# Fitting a nanobody to a grass glutathione S-transferase

A cysteine on one of the target's helices sits at the centre of this binding site, with hydrophobic side chains and glycines around it and charged residues at the rim. The target is a glutathione S-transferase from the grass family, Poaceae, and the binder is a 124-residue nanobody. All structures here are predicted, and every change in binding is a computer's assessment of those structures, not a measurement.

Target sequence: MPTPRLQLHSPLRTLRGMVGGDKAHAAEQVSAALRQLEEAFVECSCGKPYFGGDDVGFLDIVVGSYIGWFGAAERIAGLPVLDEVRTPRLAAWAVRFCAHEAVGDLVPDAARLVEFGEVLRAALAANASSRP

Starting nanobody: QVQLQESGGGLVQAGGSLKLSCTASGLISSFNALGWFRQIARKKREFVASILGFGGFTNYLDSVKGRFIISRDDAKNTLYLQMNSLKPEDTAVYYCAASDSAFGVGRPRNYSYWGQGTQVTVSS

Here is the predicted structure of the unmutated complex.
Amino acid sequence: MPTPRLQLHSPLRTLRGMVGGDKAHAAEQVSAALRQLEEAFVECSCGKPYFGGDDVGFLDIVVGSYIGWFGAAERIAGLPVLDEVRTPRLAAWAVRFCAHEAVGDLVPDAARLVEFGEVLRAALAANASSRP
Amino acid sequence: QVQLQESGGGLVQAGGSLKLSCTASGLISSFNALGWFRQIARKKREFVASILGFGGFTNYLDSVKGRFIISRDDAKNTLYLQMNSLKPEDTAVYYCAASDSAFGVGRPRNYSYWGQGTQVTVSS
């Protein structure tokens, strides 16, 4: 069964009020994407602090670029987005990432990112590529 | 345009406690990070604690962890720093700060808005 396309960028625009749309459905889409990112974190990090392992890697930068949008979506939509009950490891990762000195001004504006699902699928495939 | 004002500083004996407050002219809920920094004369500002604009997640300078507690009350539009078990080394001017960015929360340059500071003096 092919992996469902992760949708984070578009539903976050809806929750942030940038475009019209069904906020309940957008919240479900974001929740589903974050659960998949929680699973990806476990798999990619292999018990280390970051998606890239011991250090910040490419996937950390891509996911991290959305952290500001998580905050904005919570404020504007009045709904929890990053939730340490549902996604405890991703929440802990976000705290570490935000505290990391190297990511201060280096994280790109999320508005400039392409659809996140292709990046995540590629990263998961790379980690599993040693298996037929 | 956002103005921050600290209060609650003063003189206290070692081992004592103080609670700092920071009020804002705009909504503190609109920021992705709020923080406390401190400065000893002629030295650079040092990170003390931060609280993120989502989830209520906090970070602390290692030397204050377990002794200081950052908190916020969005209804009162106030950021707090509870300082317990104070040591002479904690003597400094304490500043509250706010940022539109959640990144690099330990770096003063990542904060756009600052209070005027409040003096905390811990005597032996």
């Amino acid at each position: 069964m092919p992996t469902p396309r992760l949708q984070l960028h578009s539903p976050l625009r809806t929750l942030r009020g940038m475009v019209g749309g069904d906020k309940a459905h957008a919240a479900e889409q974001v929740s589903a994407a974050l659960r998949q990112l929680e699973e990806a974190f476990v798999e990619c990090s292999c018990g280390k602090p970051y998606f890239g392992g011991d250090d910040v890697g490419f996937l950390d930068i891509v996911v991290g670029s959305y952290i500001g949008w998580f905050g904005a979506a919570e404020r504007i939509a009045g709904l929890p987005v990053l939730d340490e009950v549902r996604t405890p490891r991703l929440a802990a990762w976000a705290v570490r990432f935000c505290a990391h000195e190297a990511v201060g001004d280096l994280v790109p504006d999320a508005a400039r990112l392409v659809e996140f699902g292709e990046v995540l699928r590629a990263a998961l495939a790379a980690n599993a590529s040693s298996r037929p | 345009q956002v103005q921050l004002q600290e209060s609650g500083g003063g003189l206290v004996q070692a081992g004592g406690s103080l609670k700092l407050s920071c009020t804002a002219s705009g909504l503190i809920s609109s920021f992705n990070a709020l923080g406390w920094f401190r400065q000893i004369a002629r030295k650079k500002r040092e990170f003390v604690a931060s609280i993120l604009g989502f989830g209520g997640f906090t970070n602390y300078l290692d030397s204050v962890k377990g002794r200081f507690i950052i908190s916020r009350d969005d209804a009162k539009n106030t950021l707090y720093l509870q300082m317990n078990s104070l040591k002479p080394e904690d003597t400094a001017v304490y500043y509250c700060a706010a940022s539109d960015s959640a990144f690099g929360v330990g770096r003063p340059r990542n904060y756009s808005y600052w209070g005027q500071g409040t003096q905390v003096t811990v005597s032996s």

Residues are numbered sequentially along each chain, not by an antibody scheme. The nanobody's CDR1 loop meets target Arg75, CDR2 covers a hydrophobic patch, and CDR3 lies across the central target residue, Cys98. Each mutant is made from, and compared with, the best design so far, called the template.

## CDR2 and the hydrophobic patch

We begin with Phe57→Ala in CDR2, where the ring rests against target Glu84, Ala91 and Val95. Predicted affinity falls sharply, and the mutant has no reliable pose. A methyl group probably cannot cover the surface that the ring buries.

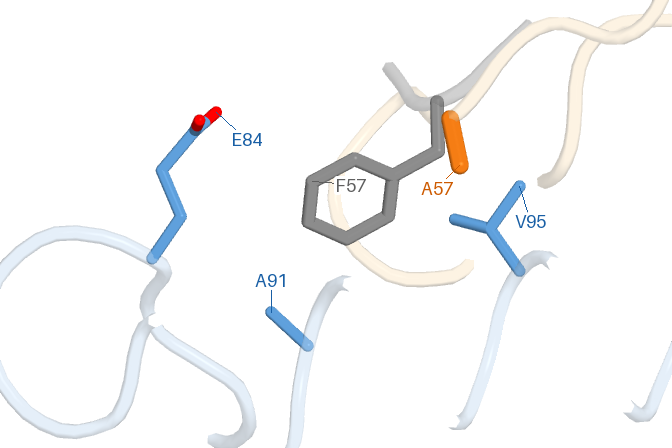
Phe57→Ala, laid onto the template's pose near target Glu84, Ala91 and Val95, with the old side chain gray, the new one orange and target residues blue. The close-ups each come from a single predicted structure, whose polar contacts are dashed; some don't hold up in repeat predictions, and the text doesn't count them.

Phe54→Arg changes the other CDR2 phenylalanine, which contacts target Ile67, Gly71 and Leu82. The result is a steep fall in predicted affinity, again without a dependable pose. Arginine is large, but its charge is likely a poor match for this nonpolar surface, especially with target Arg75 nearby.

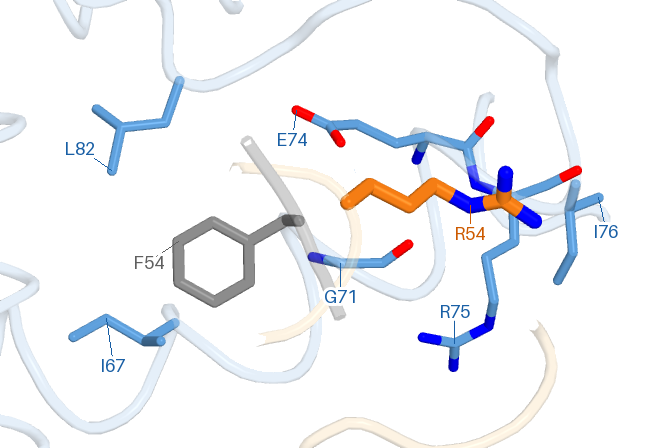
Phe54→Arg, laid onto the template's pose among target Ile67, Gly71, Arg75 and Leu82.

## The CDR3 and CDR1 contacts

In CDR3, Arg107→Trp replaces a residue that lies against target Glu101 and hydrogen-bonds to its backbone. Predicted affinity falls. The tryptophan touches target Ala99, His100 and Glu101 and forms its own hydrogen bond to Glu101, but binder Phe103 loses contact with target Cys98. A positive side chain may suit this acidic edge better, or the bulky ring may disturb the loop.

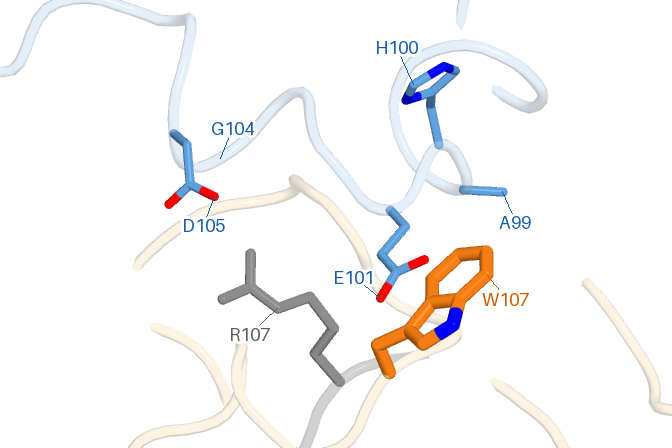
Arg107→Trp beside target Ala99, His100, Glu101 and Asp105.

The next mutant pairs Ser30→Asn with Ala102→Leu. The serine only grazes target Arg75, and the alanine lightly touches target Ile67 and Cys98. Predicted affinity drops a long way, leaving the pose uncertain. Leucine might crowd the space beside the target's helices, but the two effects cannot be separated.

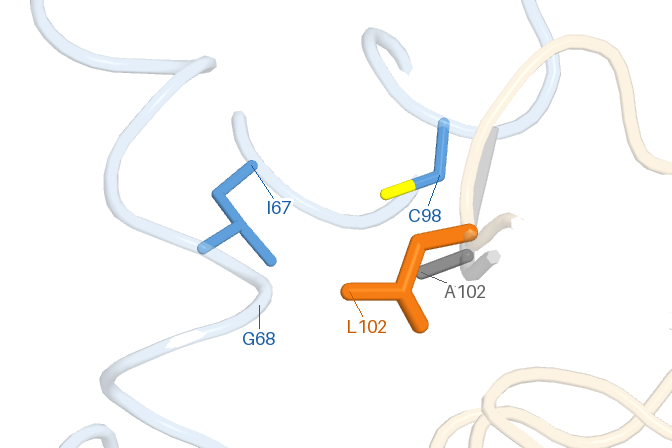
Ala102→Leu near target Ile67, Gly68 and Cys98.

Asn32→Tyr comes together with Phe57→Val. The asparagine hydrogen-bonds to target Arg75, while the phenylalanine covers target Glu84, Ala91 and Val95. Here too predicted affinity falls heavily, and no convincing complex emerges. Losing the ring at binder position 57 could be enough, given the alanine result, though the tyrosine may contribute.

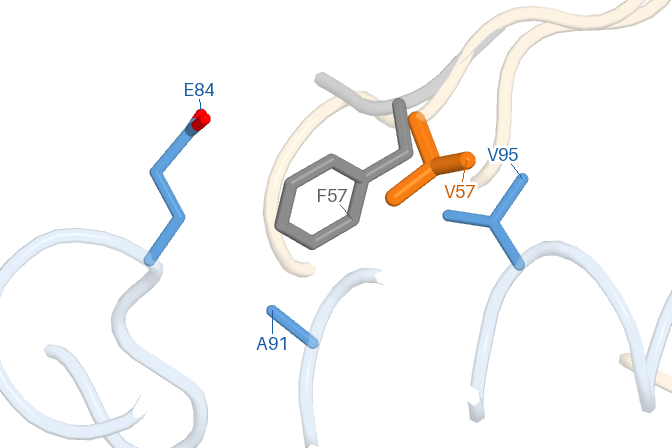
Phe57→Val, laid onto the template's pose near target Glu84, Ala91 and Val95.

Asn32→Ser, made alone, shortens the side chain that bonds to target Arg75. Predicted affinity holds steady. The serine makes no lasting contact with the target, so that hydrogen bond appears dispensable.

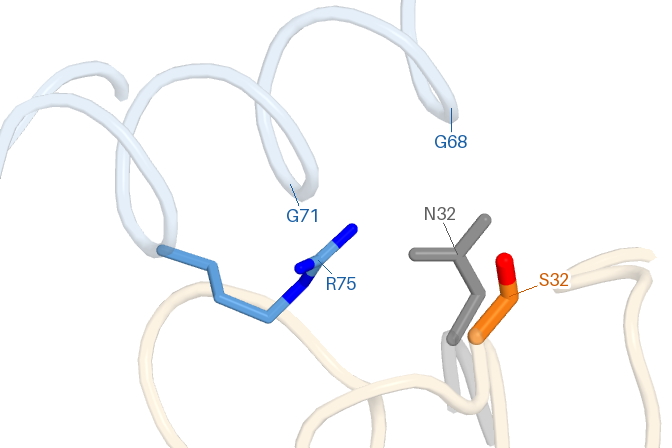
Asn32→Ser near target Gly68, Gly71 and Arg75.

Val105→Pro alters a CDR3 residue that touches target Ala99 and shares a backbone hydrogen bond with target Cys98. This time predicted affinity falls. The proline merely brushes those residues, the hydrogen bond is gone, and binder Phe103 loses contact with target Gly64. Proline has no backbone NH to donate, which is the likely cause.

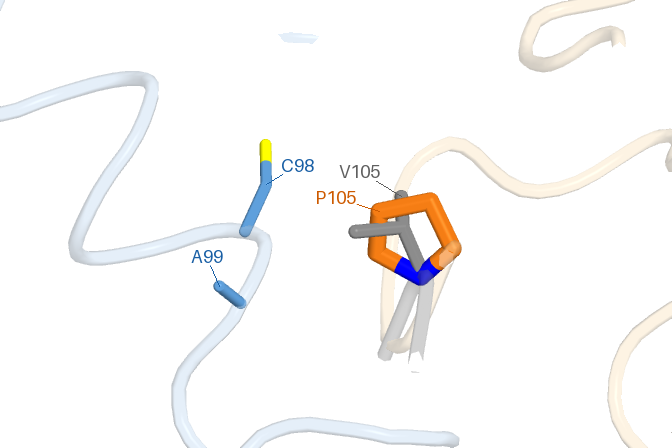
Val105→Pro beside target Cys98 and Ala99.

Val105→Ile adds one carbon at the same spot, against target Cys98 and Ala99. Predicted affinity is essentially unchanged. Isoleucine keeps the backbone bond and leans on both residues. Together, the two mutants suggest that the main chain matters more here than a little extra side-chain contact.

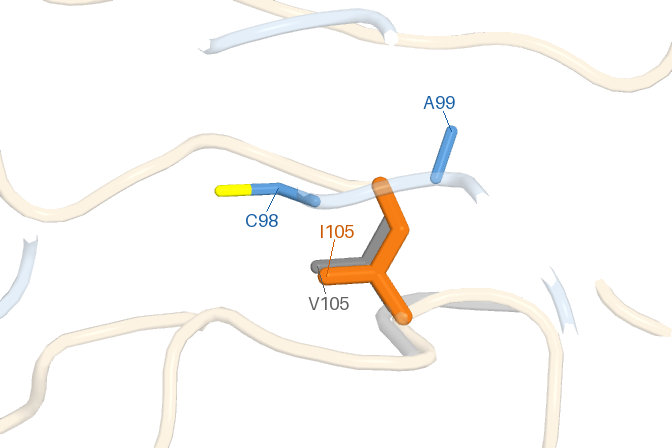
Val105→Ile beside target Cys98 and Ala99.

Asn32→Thr returns to the CDR1 partner of target Arg75. Predicted affinity plunges, and the model cannot place the nanobody reliably. The contacts do not explain this, since serine gives up the same bond harmlessly. Threonine's branch next to the backbone may fit the loop poorly.

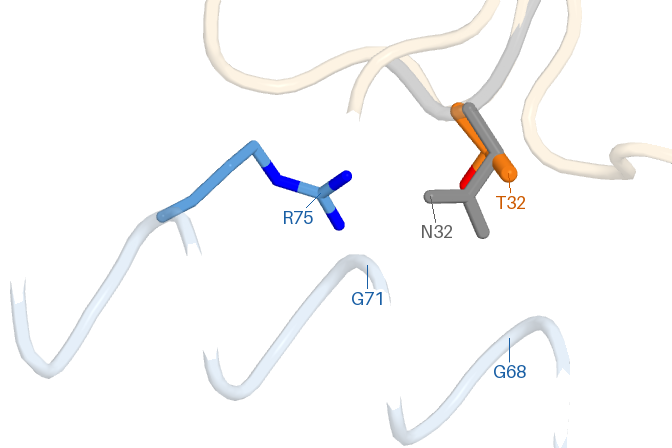
Asn32→Thr near target Gly68, Gly71 and Arg75.

## Where CDR1 and CDR2 meet the helices

One mutant combines Ser30→Met, Phe31→Tyr and Phe54→His. The first two positions skim target Arg75, and the third sits on target Ile67, Gly71 and Leu82. A large fall in predicted affinity follows, with no trustworthy pose. A smaller, more polar ring at binder position 54 is a plausible cause, but the CDR1 substitutions are not tested separately.

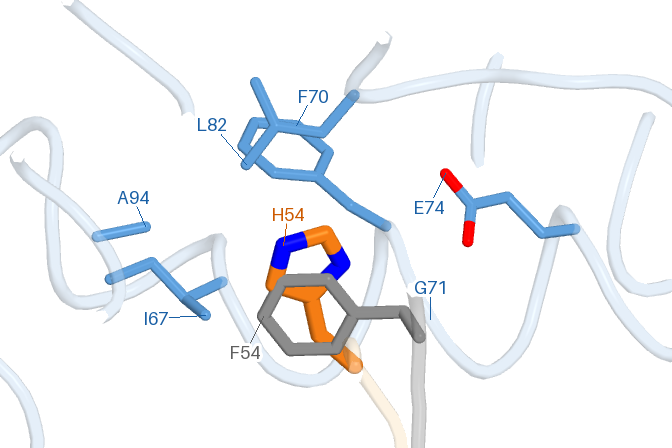
Phe54→His among target Ile67, Phe70, Gly71 and Leu82.

Phe54→Arg is then combined with Phe57→Tyr, changing both rings on the patch that runs from target Ile67 to Val95. Predicted affinity falls far below the template's, and the pose is unresolved. The arginine does as much alone, so we learn little about the tyrosine. The starting nanobody is still the template.

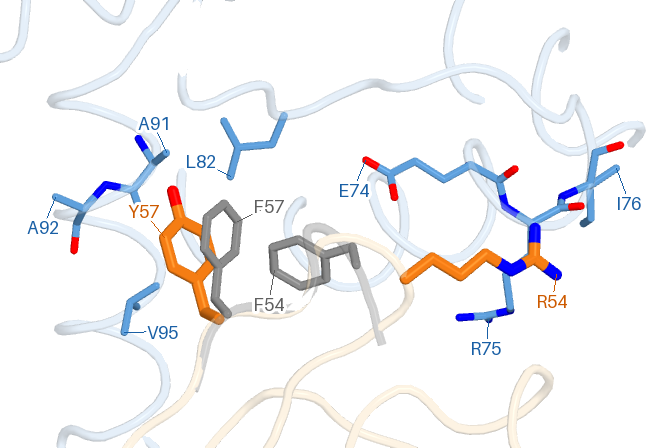
Phe54→Arg and Phe57→Tyr, laid onto the template's pose near target Arg75, Leu82, Ala91 and Val95.

## Along the CDR3 loop

Asn110→Ser replaces a residue that makes only glancing contact with target Gly104. Predicted affinity rises, and this mutant becomes the template. The serine has no persistent target contact, so the interface offers no direct explanation. An effect on the loop's shape is possible.

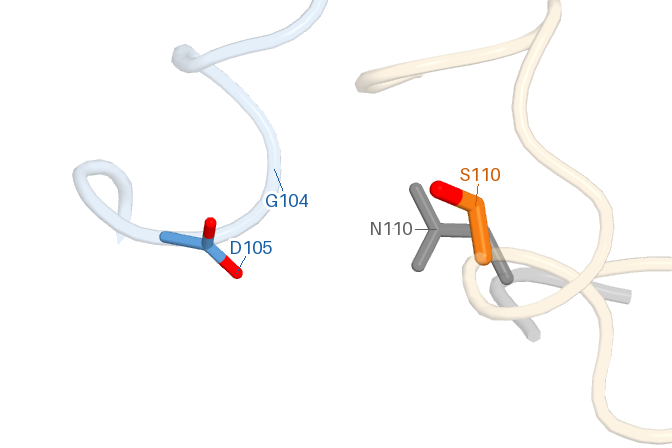
Asn110→Ser near target Gly104 and Asp105.

Ala102→Pro and Gly106→Lys come next. The alanine is in light contact with target Ile67 and Cys98, and the glycine has no steady partner. Predicted affinity rises again, and both substitutions are carried forward. The proline nestles against target Ile67, Gly68 and Cys98, while the lysine just reaches target Ala99. A compact ring may fill this space and stiffen the loop, although replacing a flexible glycine could also help.

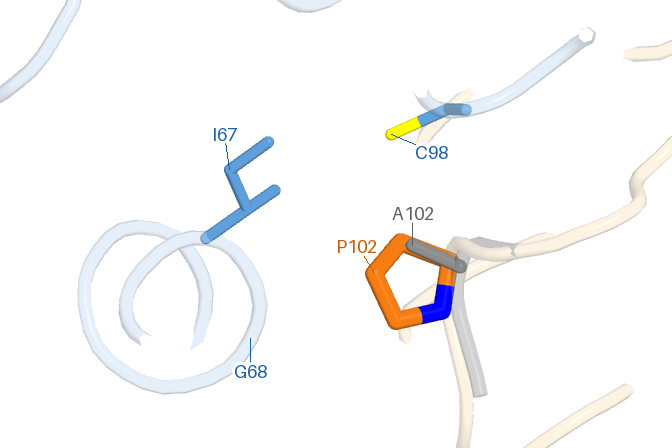
Ala102→Pro against target Ile67, Gly68 and Cys98.

Ser112→Asp puts a negative charge at a position with no regular target contact. Predicted affinity hardly moves, and the template is unchanged. The aspartate also stays clear of the target, which probably explains the indifference, although binder Val105 gains contact with target Cys98.

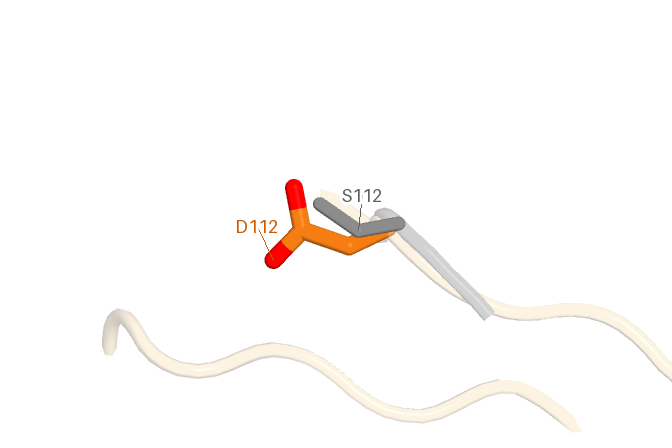
Ser112→Asp, with no target residue close enough to draw.

Arg109→Lys changes a residue that, in the current template, forms a salt bridge with target Asp105. Predicted affinity stays level, so the arginine remains. Lysine preserves the bridge, and binder Val105 again picks up contact with target Cys98. Either positive side chain seems to serve.

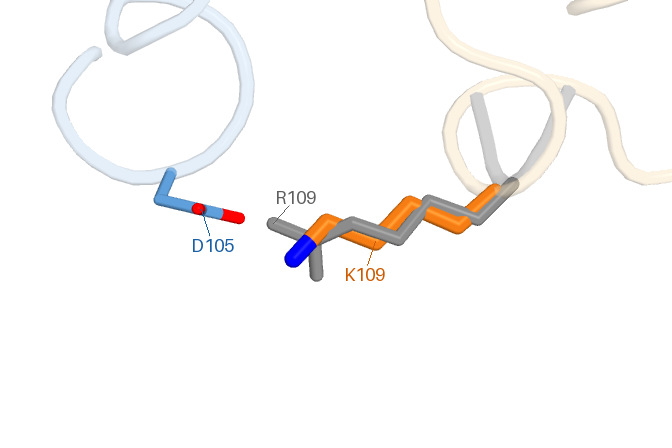
Arg109→Lys beside target Asp105.

## The central pocket and its rim

Ser29→Asp, Phe103→Tyr and Lys106→Leu are made together. The serine has a backbone hydrogen bond to target Arg75, and the lysine grazes target Ala99. The phenylalanine occupies a pocket lined by target Gly64, Ile67, Phe97, Cys98, Val103 and Val107. Predicted affinity rises, and all three enter the template.

The tyrosine keeps those pocket contacts except Cys98 and adds hydrogen bonds to the backbone of target Gly64, Ser65 and Gly68. Glycines leave a helix backbone accessible, which may give the hydroxyl the partners it needs when buried. The aspartate retains the backbone bond and settles against the oppositely charged Arg75, while the leucine rests on Ala99. Each could help, and none can be credited alone.

Other contacts shift as well. Binder Asn32 trades its bond to target Arg75 for one to the backbone of target Gly68, binder Phe54 exchanges target Gly71 for Phe70, and binder Val105 loses contact with target Ala99.

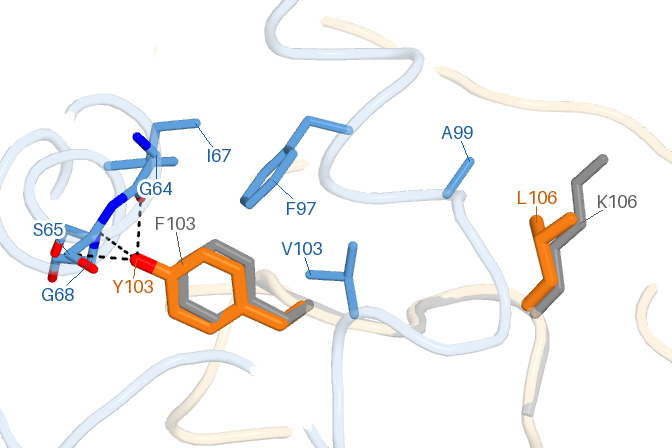
Phe103→Tyr and Lys106→Leu with target Gly64, Ser65, Ile67, Gly68, Phe97, Ala99 and Val103.

Tyr103→Asp, Gly104→Val and Arg109→Asp alter the pocket residue, a glycine whose backbone bonds to target Cys98, and the salt-bridge partner of target Asp105. Predicted affinity falls drastically, no pose is credible, and the template stands. The mutant plausibly buries a charge in a hydrophobic pocket, crowds a close backbone contact and sets like charges face to face, but their shares are unknown.

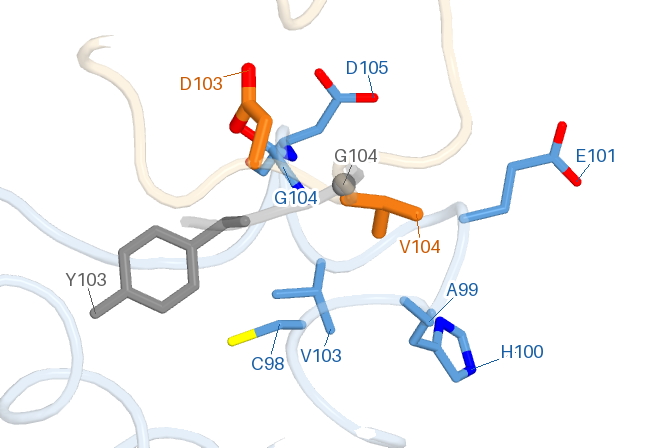
Tyr103→Asp and Gly104→Val, laid onto the template's pose near target Cys98, Ala99, Val103 and Asp105.

## The whole interface

The best design carries Ser29→Asp, Ala102→Pro, Phe103→Tyr, Gly106→Leu (by way of lysine) and Asn110→Ser. Its predicted affinity is far above the starting nanobody's, and its interface is modelled with confidence.

Final nanobody: QVQLQESGGGLVQAGGSLKLSCTASGLIDSFNALGWFRQIARKKREFVASILGFGGFTNYLDSVKGRFIISRDDAKNTLYLQMNSLKPEDTAVYYCAASDSPYGVLRPRSYSYWGQGTQVTVSS

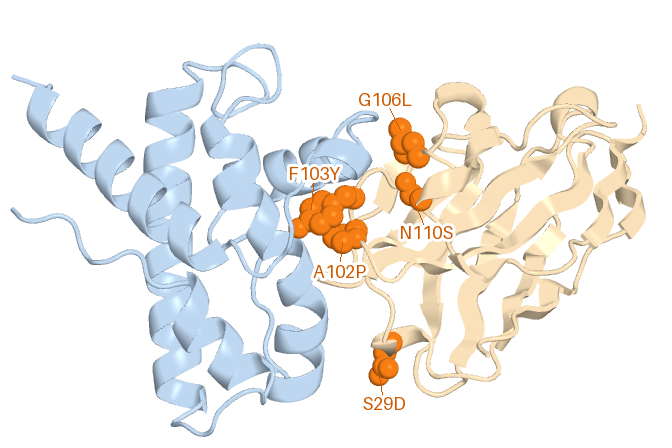
The final complex, with the target pale blue, the nanobody pale orange and side chains that differ from the start as orange spheres.

The predictions favor a CDR3 with an aromatic ring at binder position 103 and with the backbone of binder Gly104 and Val105 bonded to target Cys98. The best design uses tyrosine in the pocket, flanked by compact Pro102, and places Leu106 on target Ala99, although these arrive alongside other substitutions. On the acidic rim, the predictions favor binder Arg107, which reaches target Glu101 and Asp105 in the final model, and either arginine or lysine at binder position 109.

In CDR2 they favor both phenylalanines, with Phe54 on target Ile67 and Phe70, and Phe57 on target Ala91 and Val95. In CDR1, binder Asp29 lies against target Arg75, and position 32 accepts asparagine or serine. Away from direct contact, serine is preferred to asparagine at binder position 110.

The substitutions to avoid, by these predictions, are a small side chain at binder position 57, a positive charge at 54, threonine at 32, tryptophan at 107 and proline at 105. Acidic residues in the pocket or facing target Asp105, and bulk at binder position 104, also look unfavorable, though they are tested only in combination.